# Tuning a nanobody against an Actinomycetes carbohydrate-binding protein

The surface this nanobody covers is a patch of beta strands and adjoining loops on a carbohydrate-binding protein from Actinomycetes. It offers a loop tryptophan, acidic side chains on the strands, and a basic stretch near the N terminus. All structures and binding outcomes here are computed predictions, and none comes from an assay.

Target sequence: MNRWKSSPHRYPPDYADSWVENSVFAPVAGGYTLHVGYANGSGATASHGLVVNGNSQGVLSYPVTGWDNWQPVSVTLNAGWNTIRLTKGDLHTEVDYLELQ

Starting nanobody: QVQLAESGGGLVQAGGSLRLSCAASGRTSNLYKIGWFRQAPGKERDFVAGIYLSSGTTYYADSVKGRFTITRDNYKNTLYLQMDSLKPEDTAVYYCKGFYTDESTRSVEEVWGQGTLVTVSS

This is the structural model for those sequences.
Amino acid sequence: MNRWKSSPHRYPPDYADSWVENSVFAPVAGGYTLHVGYANGSGATASHGLVVNGNSQGVLSYPVTGWDNWQPVSVTLNAGWNTIRLTKGDLHTEVDYLELQ
Amino acid sequence: QVQLAESGGGLVQAGGSLRLSCAASGRTSNLYKIGWFRQAPGKERDFVAGIYLSSGTTYYADSVKGRFTITRDNYKNTLYLQMDSLKPEDTAVYYCKGFYTDESTRSVEEVWGQGTLVTVSS
């Protein structure tokens, strides 16, 4: 199983001090490509801050797109469950899922 | 599990209208987004329109913007696609696709309906 739903009852983190958090499972520790499924209809590039297991990884950008898109990002994960937090960035995008590759 | 059933397809002249229905049954409270796709003969399934159920945000393929409108009846667990100003290139089998969450694993699951044929004659 490689794809986990972003919280279905939470709007993306659109205001200061808000965030959305998910867990993903890695069978072994190491480097993974994380796909963040999204839909950005805002008219310009949206963004979130990315935090992995409490460690900031910088900004994840979401180009303007229609439906059912994803952005890749490289992450280093522990074996087992890992915490991925998306914090407020610019504009708005829907976040669907996290998927490990 | 969630099941989807499409209806409302048929034969219509160019410039005409149809309304498709996608009725959801089963554990529908776990649905978080649902959309319409279409497949013309010899082509891949292409996105048409979709909605995020919690926010109500809708998305449309450029080819259908201004002509197609999603609406829903949450009481009946049914999504509608109102198709106006139909063109021959809209001819396809239309499928609804649901996305839902398995509560125990939090994984995303997908389900397709059986499809409904729309034929737009010139």
């Amino acid at each position: 199983m490689n794809r986990w739903k972003s919280s279905p009852h939470r709007y993306p983190p659109d205001y200061a001090d808000s965030w959305v958090e998910n867990s993903v499972f890695a069978p072994v520790a190491g480097g993974y490509t994380l796909h963040v499924g999204y839909a950005n209809g805002s008219g310009a590039t949206a963004s979130h801050g990315l935090v992995v297991n409490g460690n900031s990884q910088g900004v994840l950008s979401y180009p303007v797109t229609g439906w059912d898109n994803w952005q890749p990002v490289s992450v280093t994960l522990n074996a087992g469950w890992n915490t991925i937090r998306l914090t407020k960035g610019d504009l708005h995008t829907e976040v669907d899922y996290l998927e490990l590759q | 599990q969630v099941q989807l059933a499409e209806s409302g397809g048929g034969l219509v002249q160019a410039g005409g209208s149809l309304r498709l229905s996608c009725a959801a049954s089963g554990r529908t409270s776990n649905l978080y987004k649902i959309g319409w796709f279409r497949q013309a003969p010899g082509k891949e399934r292409d996105f048409v329109a979709g909605i995020y159920l919690s926010s109500g945000t809708t998305y449309y393929a450029d080819s259908v913007k201004g002509r197609f409108t999603i609406t829903r009846d949450n009481y009946k667990n049914t999504l509608y696609l109102q198709m106006d100003s139909l063109k021959p290139e809209d001819t396809a089998v239309y499928y609804c696709k649901g996305f839902y969450t398995d509560e125990s694993t939090r994984s995303v699951e997908e389900v397709w309906g059986q499809g409904t044929l729309v034929t737009v004659s010139s």

Numbering runs sequentially along each chain and follows no antibody scheme. Each variant is built on and compared with the incumbent, the best design so far.

## CDR2 and its neighbours around target Trp67

G50Y+Y59F is predicted to weaken binding relative to the starting design. Binder Gly50 originally just grazes target Trp67, while binder Tyr59 rests against target Ala39 and Trp67 and hydrogen-bonds to the Ala39 backbone. The variant cannot be placed reliably, so its contacts are unknown. A ring in place of glycine may crowd the tryptophan, but that effect cannot be separated from the loss of the hydroxyl at position 59.

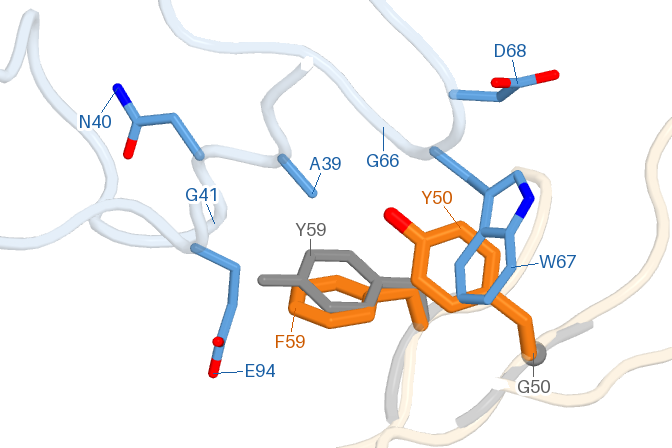
G50Y+Y59F is laid onto the incumbent's pose near target Ala39, Trp67 and Glu94, with old side chains gray, new ones orange and target residues blue. Only one of the repeated predictions is pictured each time, with dashes for its possible hydrogen bonds; the text counts only contacts that most of the models share.

Y52L+F99W also scores below the incumbent. Binder Tyr52 lies against target Ala39, Trp67, Glu94 and Asp96, and hydrogen-bonds to Asp96. Leucine keeps the hydrophobic character but has neither the flat ring nor the hydroxyl. In CDR3, tryptophan adds bulk where binder Phe99 only brushes target Trp67. No dependable complex emerges, and either substitution could be responsible.

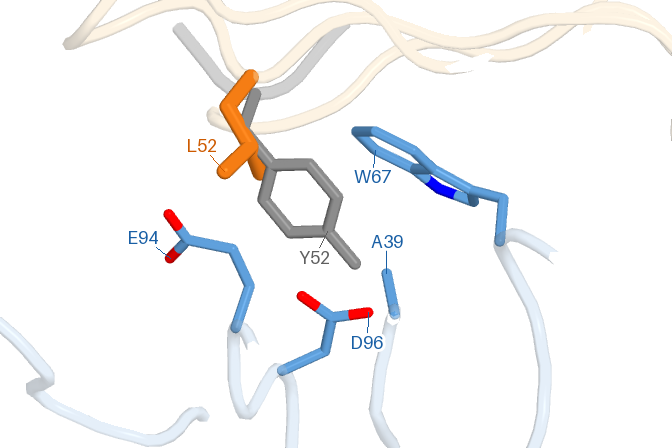
Y52L is shown beside target Ala39, Trp67, Glu94 and Asp96.

With Y52L+V108W, the nanobody is predicted to bind more weakly. The same tyrosine is given up, and binder Val108 in CDR3, which sits against target Arg3 and Lys5, becomes much larger. An indole can pair well with basic side chains, but the placement is too uncertain to show any such compensation.

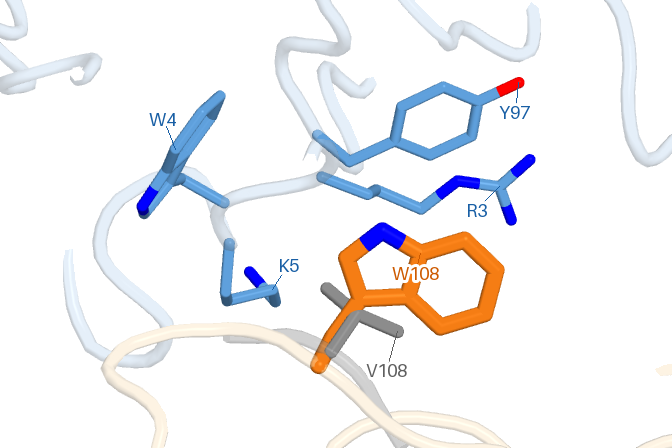
V108W is overlaid on the incumbent's pose next to target Arg3, Trp4, Lys5 and Tyr97.

Y52I+S107W is predicted to weaken binding. Isoleucine branches close to the backbone and cannot reproduce the hydrogen bond from binder Tyr52 to target Asp96. Binder Ser107 touches target Met1 at the very start of the chain. Whether tryptophan could use that spot is unresolved, because the variant has no trustworthy binding geometry.

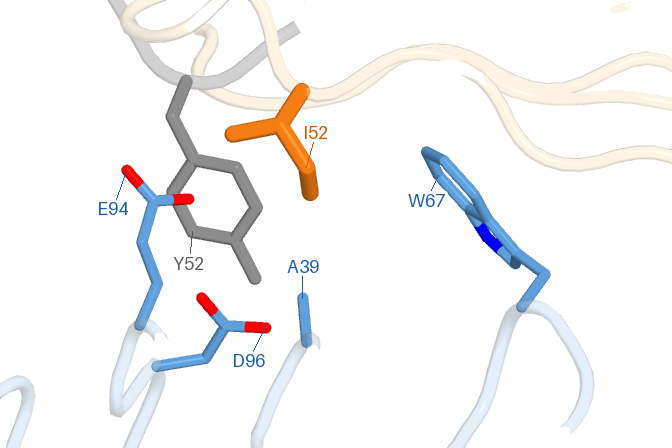
Y52I appears among target Ala39, Trp67, Glu94 and Asp96.

G50T+I51V scores below the incumbent. Both of these CDR2 residues have only marginal contact with target Trp67, yet the variant does not settle convincingly on the target. The contacts do not explain this. Glycine might provide clearance or a backbone shape that its neighbours need, or the shorter valine might support the loop less well.

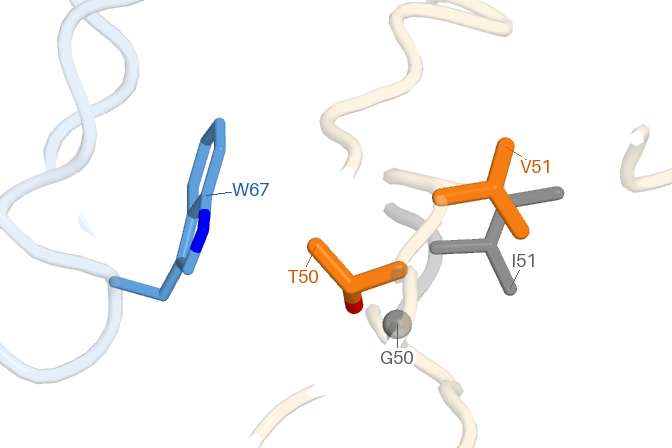
G50T+I51V is drawn with target Trp67.

The Y59H+V108I variant is predicted to bind more weakly. Histidine puts a smaller, more polar ring where binder Tyr59 covers target Ala39 and Trp67, and isoleucine adds a carbon beside target Arg3 and Lys5. Poorer coverage of the nonpolar patch is a reasonable guess, though there is no reliable structure to check it against.

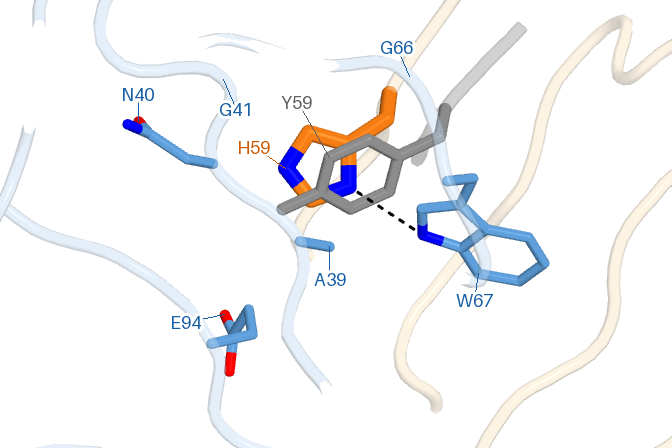
Y59H is shown near target Ala39, Asn40, Gly41, Gly66 and Trp67.

## CDR1 and the charged surface at target Asp96 and Lys5

K33E+Y52F is predicted to weaken binding. Binder Lys33 in CDR1 lies against target Trp67 and forms a salt bridge with target Asp96. Glutamate reverses that charge, while phenylalanine removes the hydroxyl that binder Tyr52 offers the same aspartate. The new arrangement is uncertain, but the carboxylate plausibly loses its partners and faces a like charge instead.

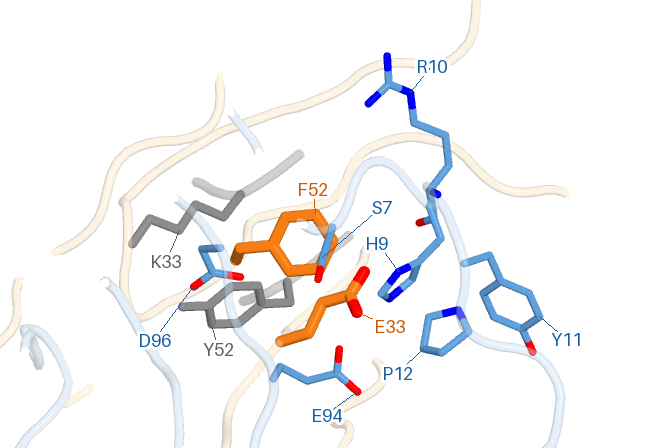
K33E+Y52F is shown with target His9, Arg10, Tyr11, Glu94 and Asp96.

K33T+I51L likewise scores below the incumbent, and its position on the target is unsettled. Threonine introduces no repulsion, but it is short and neutral and cannot form the salt bridge to target Asp96. Simply losing the lysine may therefore be costly, although reshaping binder Ile51, at the fringe of target Trp67, could also contribute.

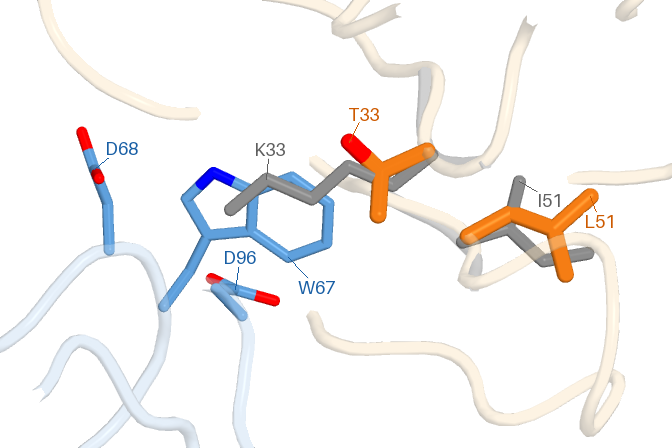
K33T+I51L is superimposed on the incumbent's pose by target Trp67, Asp68 and Asp96.

For G50M+T101E, the prediction is weaker binding. Binder Thr101 in CDR3 touches target Lys5, so a glutamate there looks electrostatically sensible. It arrives, however, with a long methionine replacing the glycine next to target Trp67. No credible complex results, and any benefit from the charge could be masked by crowding.

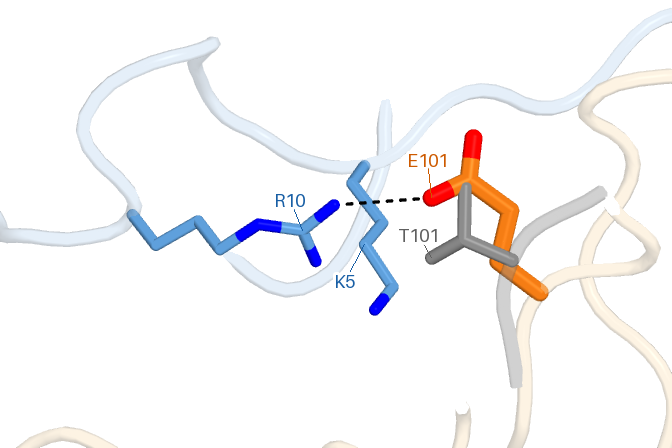
T101E is drawn with target Lys5 and Arg10.

Y32W+G50Y scores below the incumbent, which is still the starting design. Binder Tyr32 in CDR1 leans on target Lys5, and the variant is too poorly placed to show what a larger ring does there. Tyrosine, threonine and methionine at binder position 50 have now all appeared in lower-scoring variants. That suggests little room for a side chain, though none was tested alone.

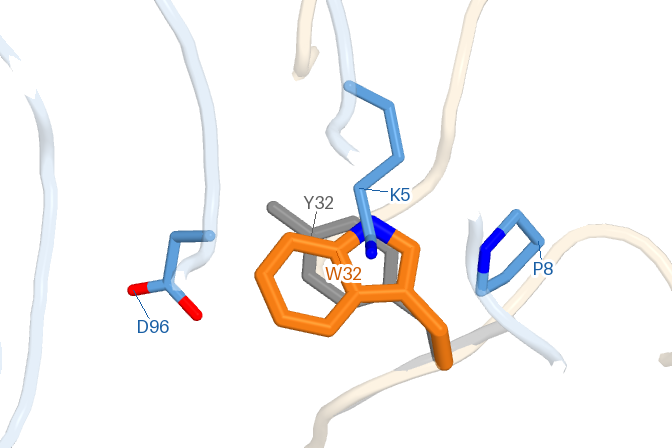
Y32W is laid onto the incumbent's pose near target Lys5, Pro8 and Asp96.

## The rim at target Ala39 and Glu94

Y59F+V108I is predicted to strengthen binding, and both substitutions are carried forward. Binder Phe59 gives up the hydrogen bond to the target Ala39 backbone, but keeps contact with target Ala39 and Trp67 and extends it to Asn40, Gly41 and Gly66. Binder Ile108 meets target Lys5 and Tyr97, where valine met Arg3 and Lys5.

This variant differs from Y59H+V108I only at position 59, so phenylalanine is favored over histidine there. A nonpolar ring probably settles better onto these glycine-containing loops. How the gain over the starting design divides between the substitutions remains open.

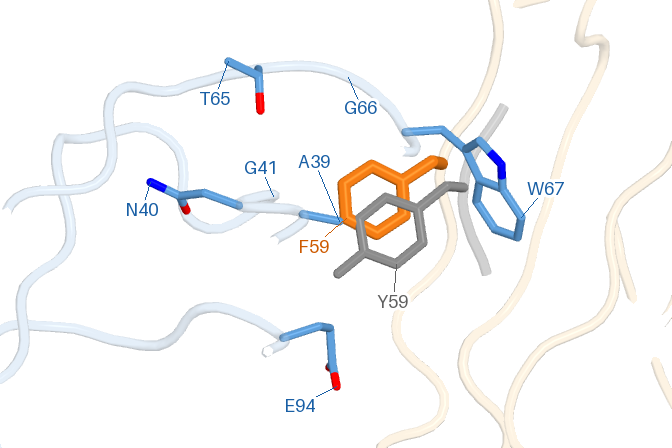
Y59F is shown against target Ala39, Asn40, Gly41, Gly66 and Trp67.

S55N+T57K is predicted to bind far more weakly than the new incumbent. Binder Ser55 and Thr57 in CDR2 both hydrogen-bond to target Glu94. Asparagine can also donate a hydrogen bond, and lysine complements the charge, but the variant loses any well-defined placement. The likely lesson concerns reach: short hydroxyl side chains fit a gap that longer ones may overshoot.

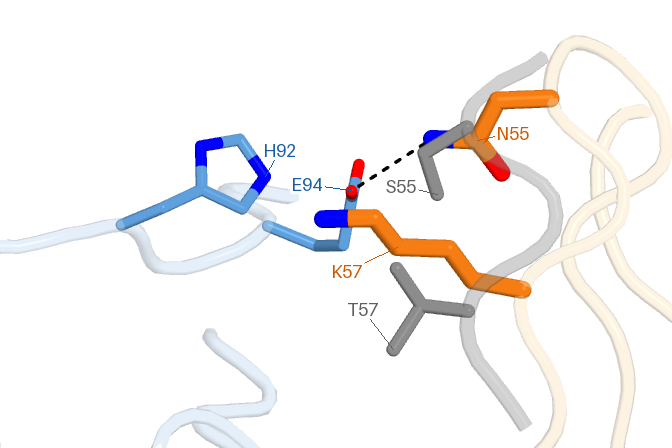
S55N+T57K appears beside target His92 and Glu94.

## The binder loops around target Trp67 and Asp96

N30S+I34M scores about level with the incumbent and is not kept. Neither asparagine nor serine at binder position 30 makes a lasting contact with the target, and methionine at position 34 skims target Trp67 just as isoleucine does. These CDR1 substitutions appear to be tolerated because they leave the interface much as it was.

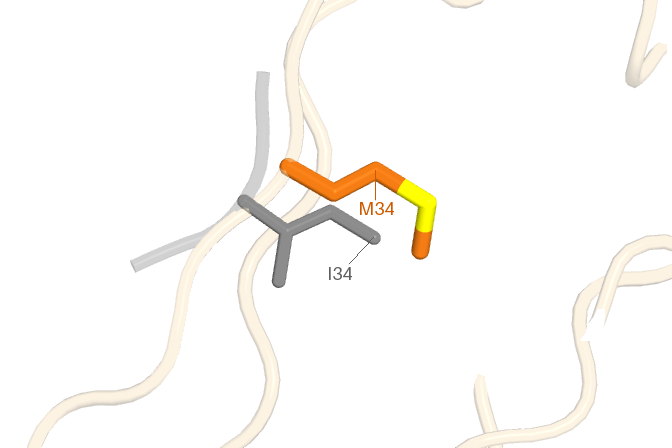
I34M is shown with no target residue close enough to be drawn.

Y32W+Y52L scores far below the incumbent. Tryptophan enlarges the ring that binder Tyr32 rests on target Lys5. Leucine takes away both the ring that binder Tyr52 lays over target Ala39, Trp67, Glu94 and Asp96 and the hydroxyl that bonds to Asp96. The complex is too uncertain to reveal new contacts. Leucine is the likelier cause, since it also appears in lower-scoring variants with other partners, but it has not been tested alone.

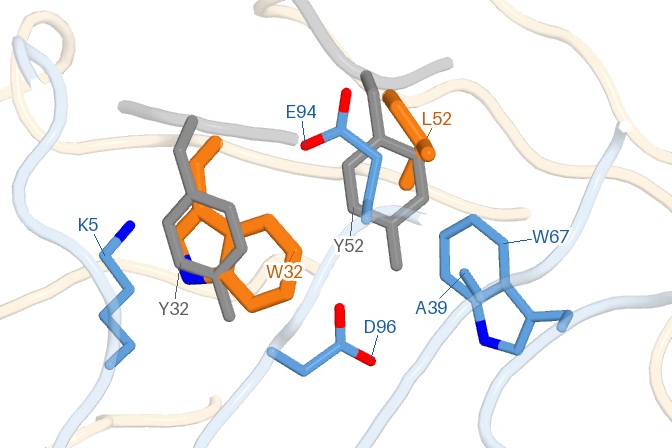
Y32W+Y52L is shown with target Lys5, Ala39, Trp67, Glu94 and Asp96.

Y52H+F99L is predicted to weaken binding. Binder His52 retains the hydrogen bond to target Asp96 and the contact with Glu94, but loses the tyrosine's packing against Ala39, Trp67 and Asp96. Binder Phe99, which in this incumbent sits against target Trp67, becomes a leucine with no persistent contact. A new hydrogen bond from binder Lys33 to the target Trp67 backbone does not make up the difference. Position 52 seems to need ring coverage as well as a donor, with the caveat that position 99 changes too.

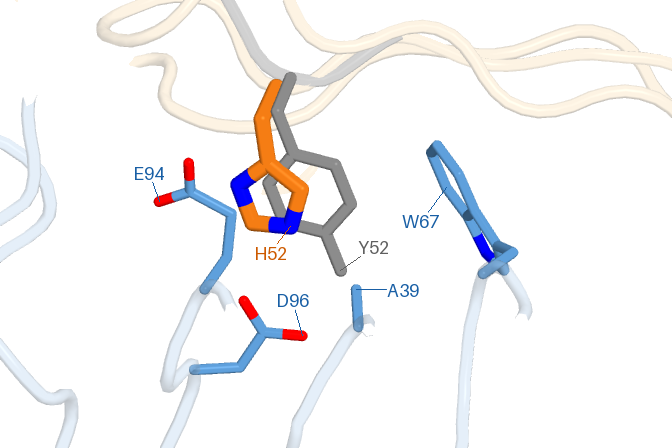
Y52H is drawn among target Ala39, Trp67, Glu94 and Asp96.

Y32W+F99A is predicted to bind more tightly and becomes the incumbent. Binder Trp32 keeps the tyrosine's contact with target Lys5, reaches Pro8 and Asp96, and hydrogen-bonds to Asp96. Indole seems to suit such a site, with a broad face for proline and lysine and an NH for the carboxylate. Binder Ala99 no longer reaches target Trp67, while binder Lys33 gains a salt bridge with target Asp68 and regains packing against Asp96.

Shrinking position 99 may give that lysine room to adjust, but neither substitution can be credited alone. The result also suggests that G50Y and Y52L are the liabilities in their pairings with Y32W, unless the tryptophan depends on alanine at position 99.

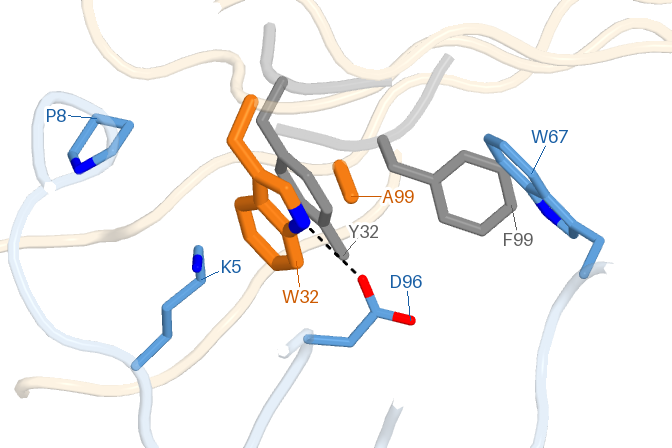
Y32W+F99A is shown beside target Lys5, Pro8, Trp67 and Asp96.

## The target's N-terminal strand and loop

I108V+E109A scores above the incumbent, and both substitutions are kept. Before the change, binder Ile108 lies against target Arg3, Lys5 and Tyr97. The restored valine contacts only Arg3, but forms a backbone-to-backbone hydrogen bond with it. Binder position 109 has no sustained contact as either glutamate or alanine, so any effect from it is presumably indirect. Together the substitutions may align CDR3 better with the target strand. Since isoleucine and valine each appear in an improved variant, neither is clearly preferable by itself.

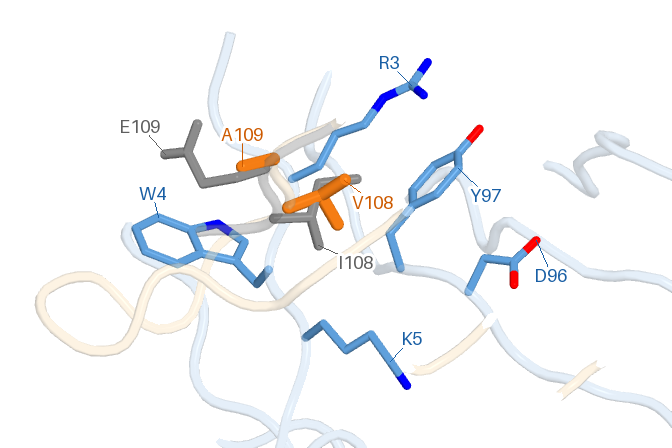
I108V+E109A is shown alongside target Arg3, Trp4, Lys5 and Tyr97.

W32K+S54R is predicted to weaken binding and is not retained. Binder Lys32 still touches target Pro8 and hydrogen-bonds to the Asp96 backbone, but lacks the indole's packing against Lys5 and Asp96. Binder Ser54 hydrogen-bonds to the target Pro8 backbone and, through its own backbone, to target Tyr11. Arginine loses those bonds and keeps only the packing against Tyr11.

Farther away, binder Thr101 gains a hydrogen bond to target Ser7, while binder Val108 loses its backbone bond and packing with target Arg3. The long, flexible side chains seem to fit this loop poorly and may shift the nanobody enough to disturb CDR3.

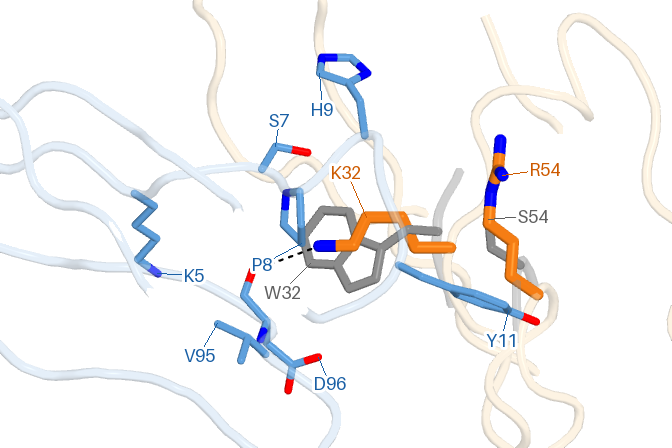
W32K+S54R appears with target Lys5, Ser7, Pro8, Tyr11 and Asp96.

## The interface as a whole

The best design carries Y32W+Y59F+F99A+E109A, with position 108 back at valine. It scores far above the starting nanobody, and its interface is predicted with confidence.

Final nanobody: QVQLAESGGGLVQAGGSLRLSCAASGRTSNLWKIGWFRQAPGKERDFVAGIYLSSGTTFYADSVKGRFTITRDNYKNTLYLQMDSLKPEDTAVYYCKGAYTDESTRSVAEVWGQGTLVTVSS

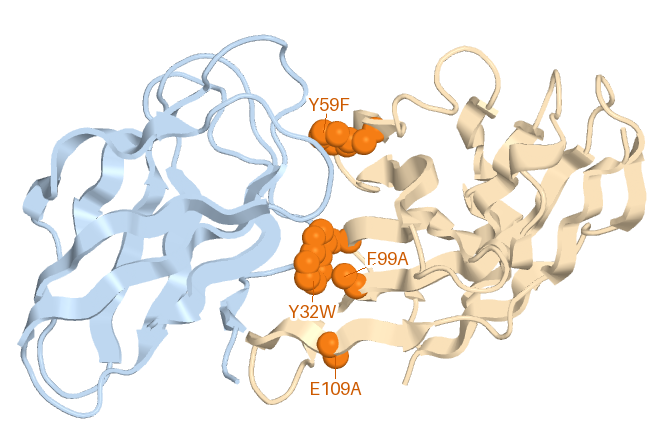
The final complex shows the target in pale blue and the binder in pale orange, with side chains that differ from the start as orange spheres.

The predictions favor a binder that surrounds target Asp96 with hydrogen-bond donors and covers target Trp67. Binder Trp32 and Tyr52 combine broad rings with bonds to the aspartate, and binder Lys33 bridges it and target Asp68. Binder Phe47, in the framework, and Phe59 add nonpolar cover for target Trp67. Around this core, short hydroxyl side chains suit binder positions 54, 55 and 57, facing the target's Pro8 loop and Glu94. Backbone hydrogen bonds secure the edge, linking binder Ser29 to target His9, binder Arg106 to target Lys5, and binder Val108 to target Arg3.

The predictions disfavor adding a side chain at binder Gly50, replacing binder Lys33 or Tyr52, and lengthening the small polar residues of CDR2, even when the added charge looks complementary. Because the substitutions come in pairs, these preferences are firmest where they recur, as with glycine at 50 and tyrosine at 52.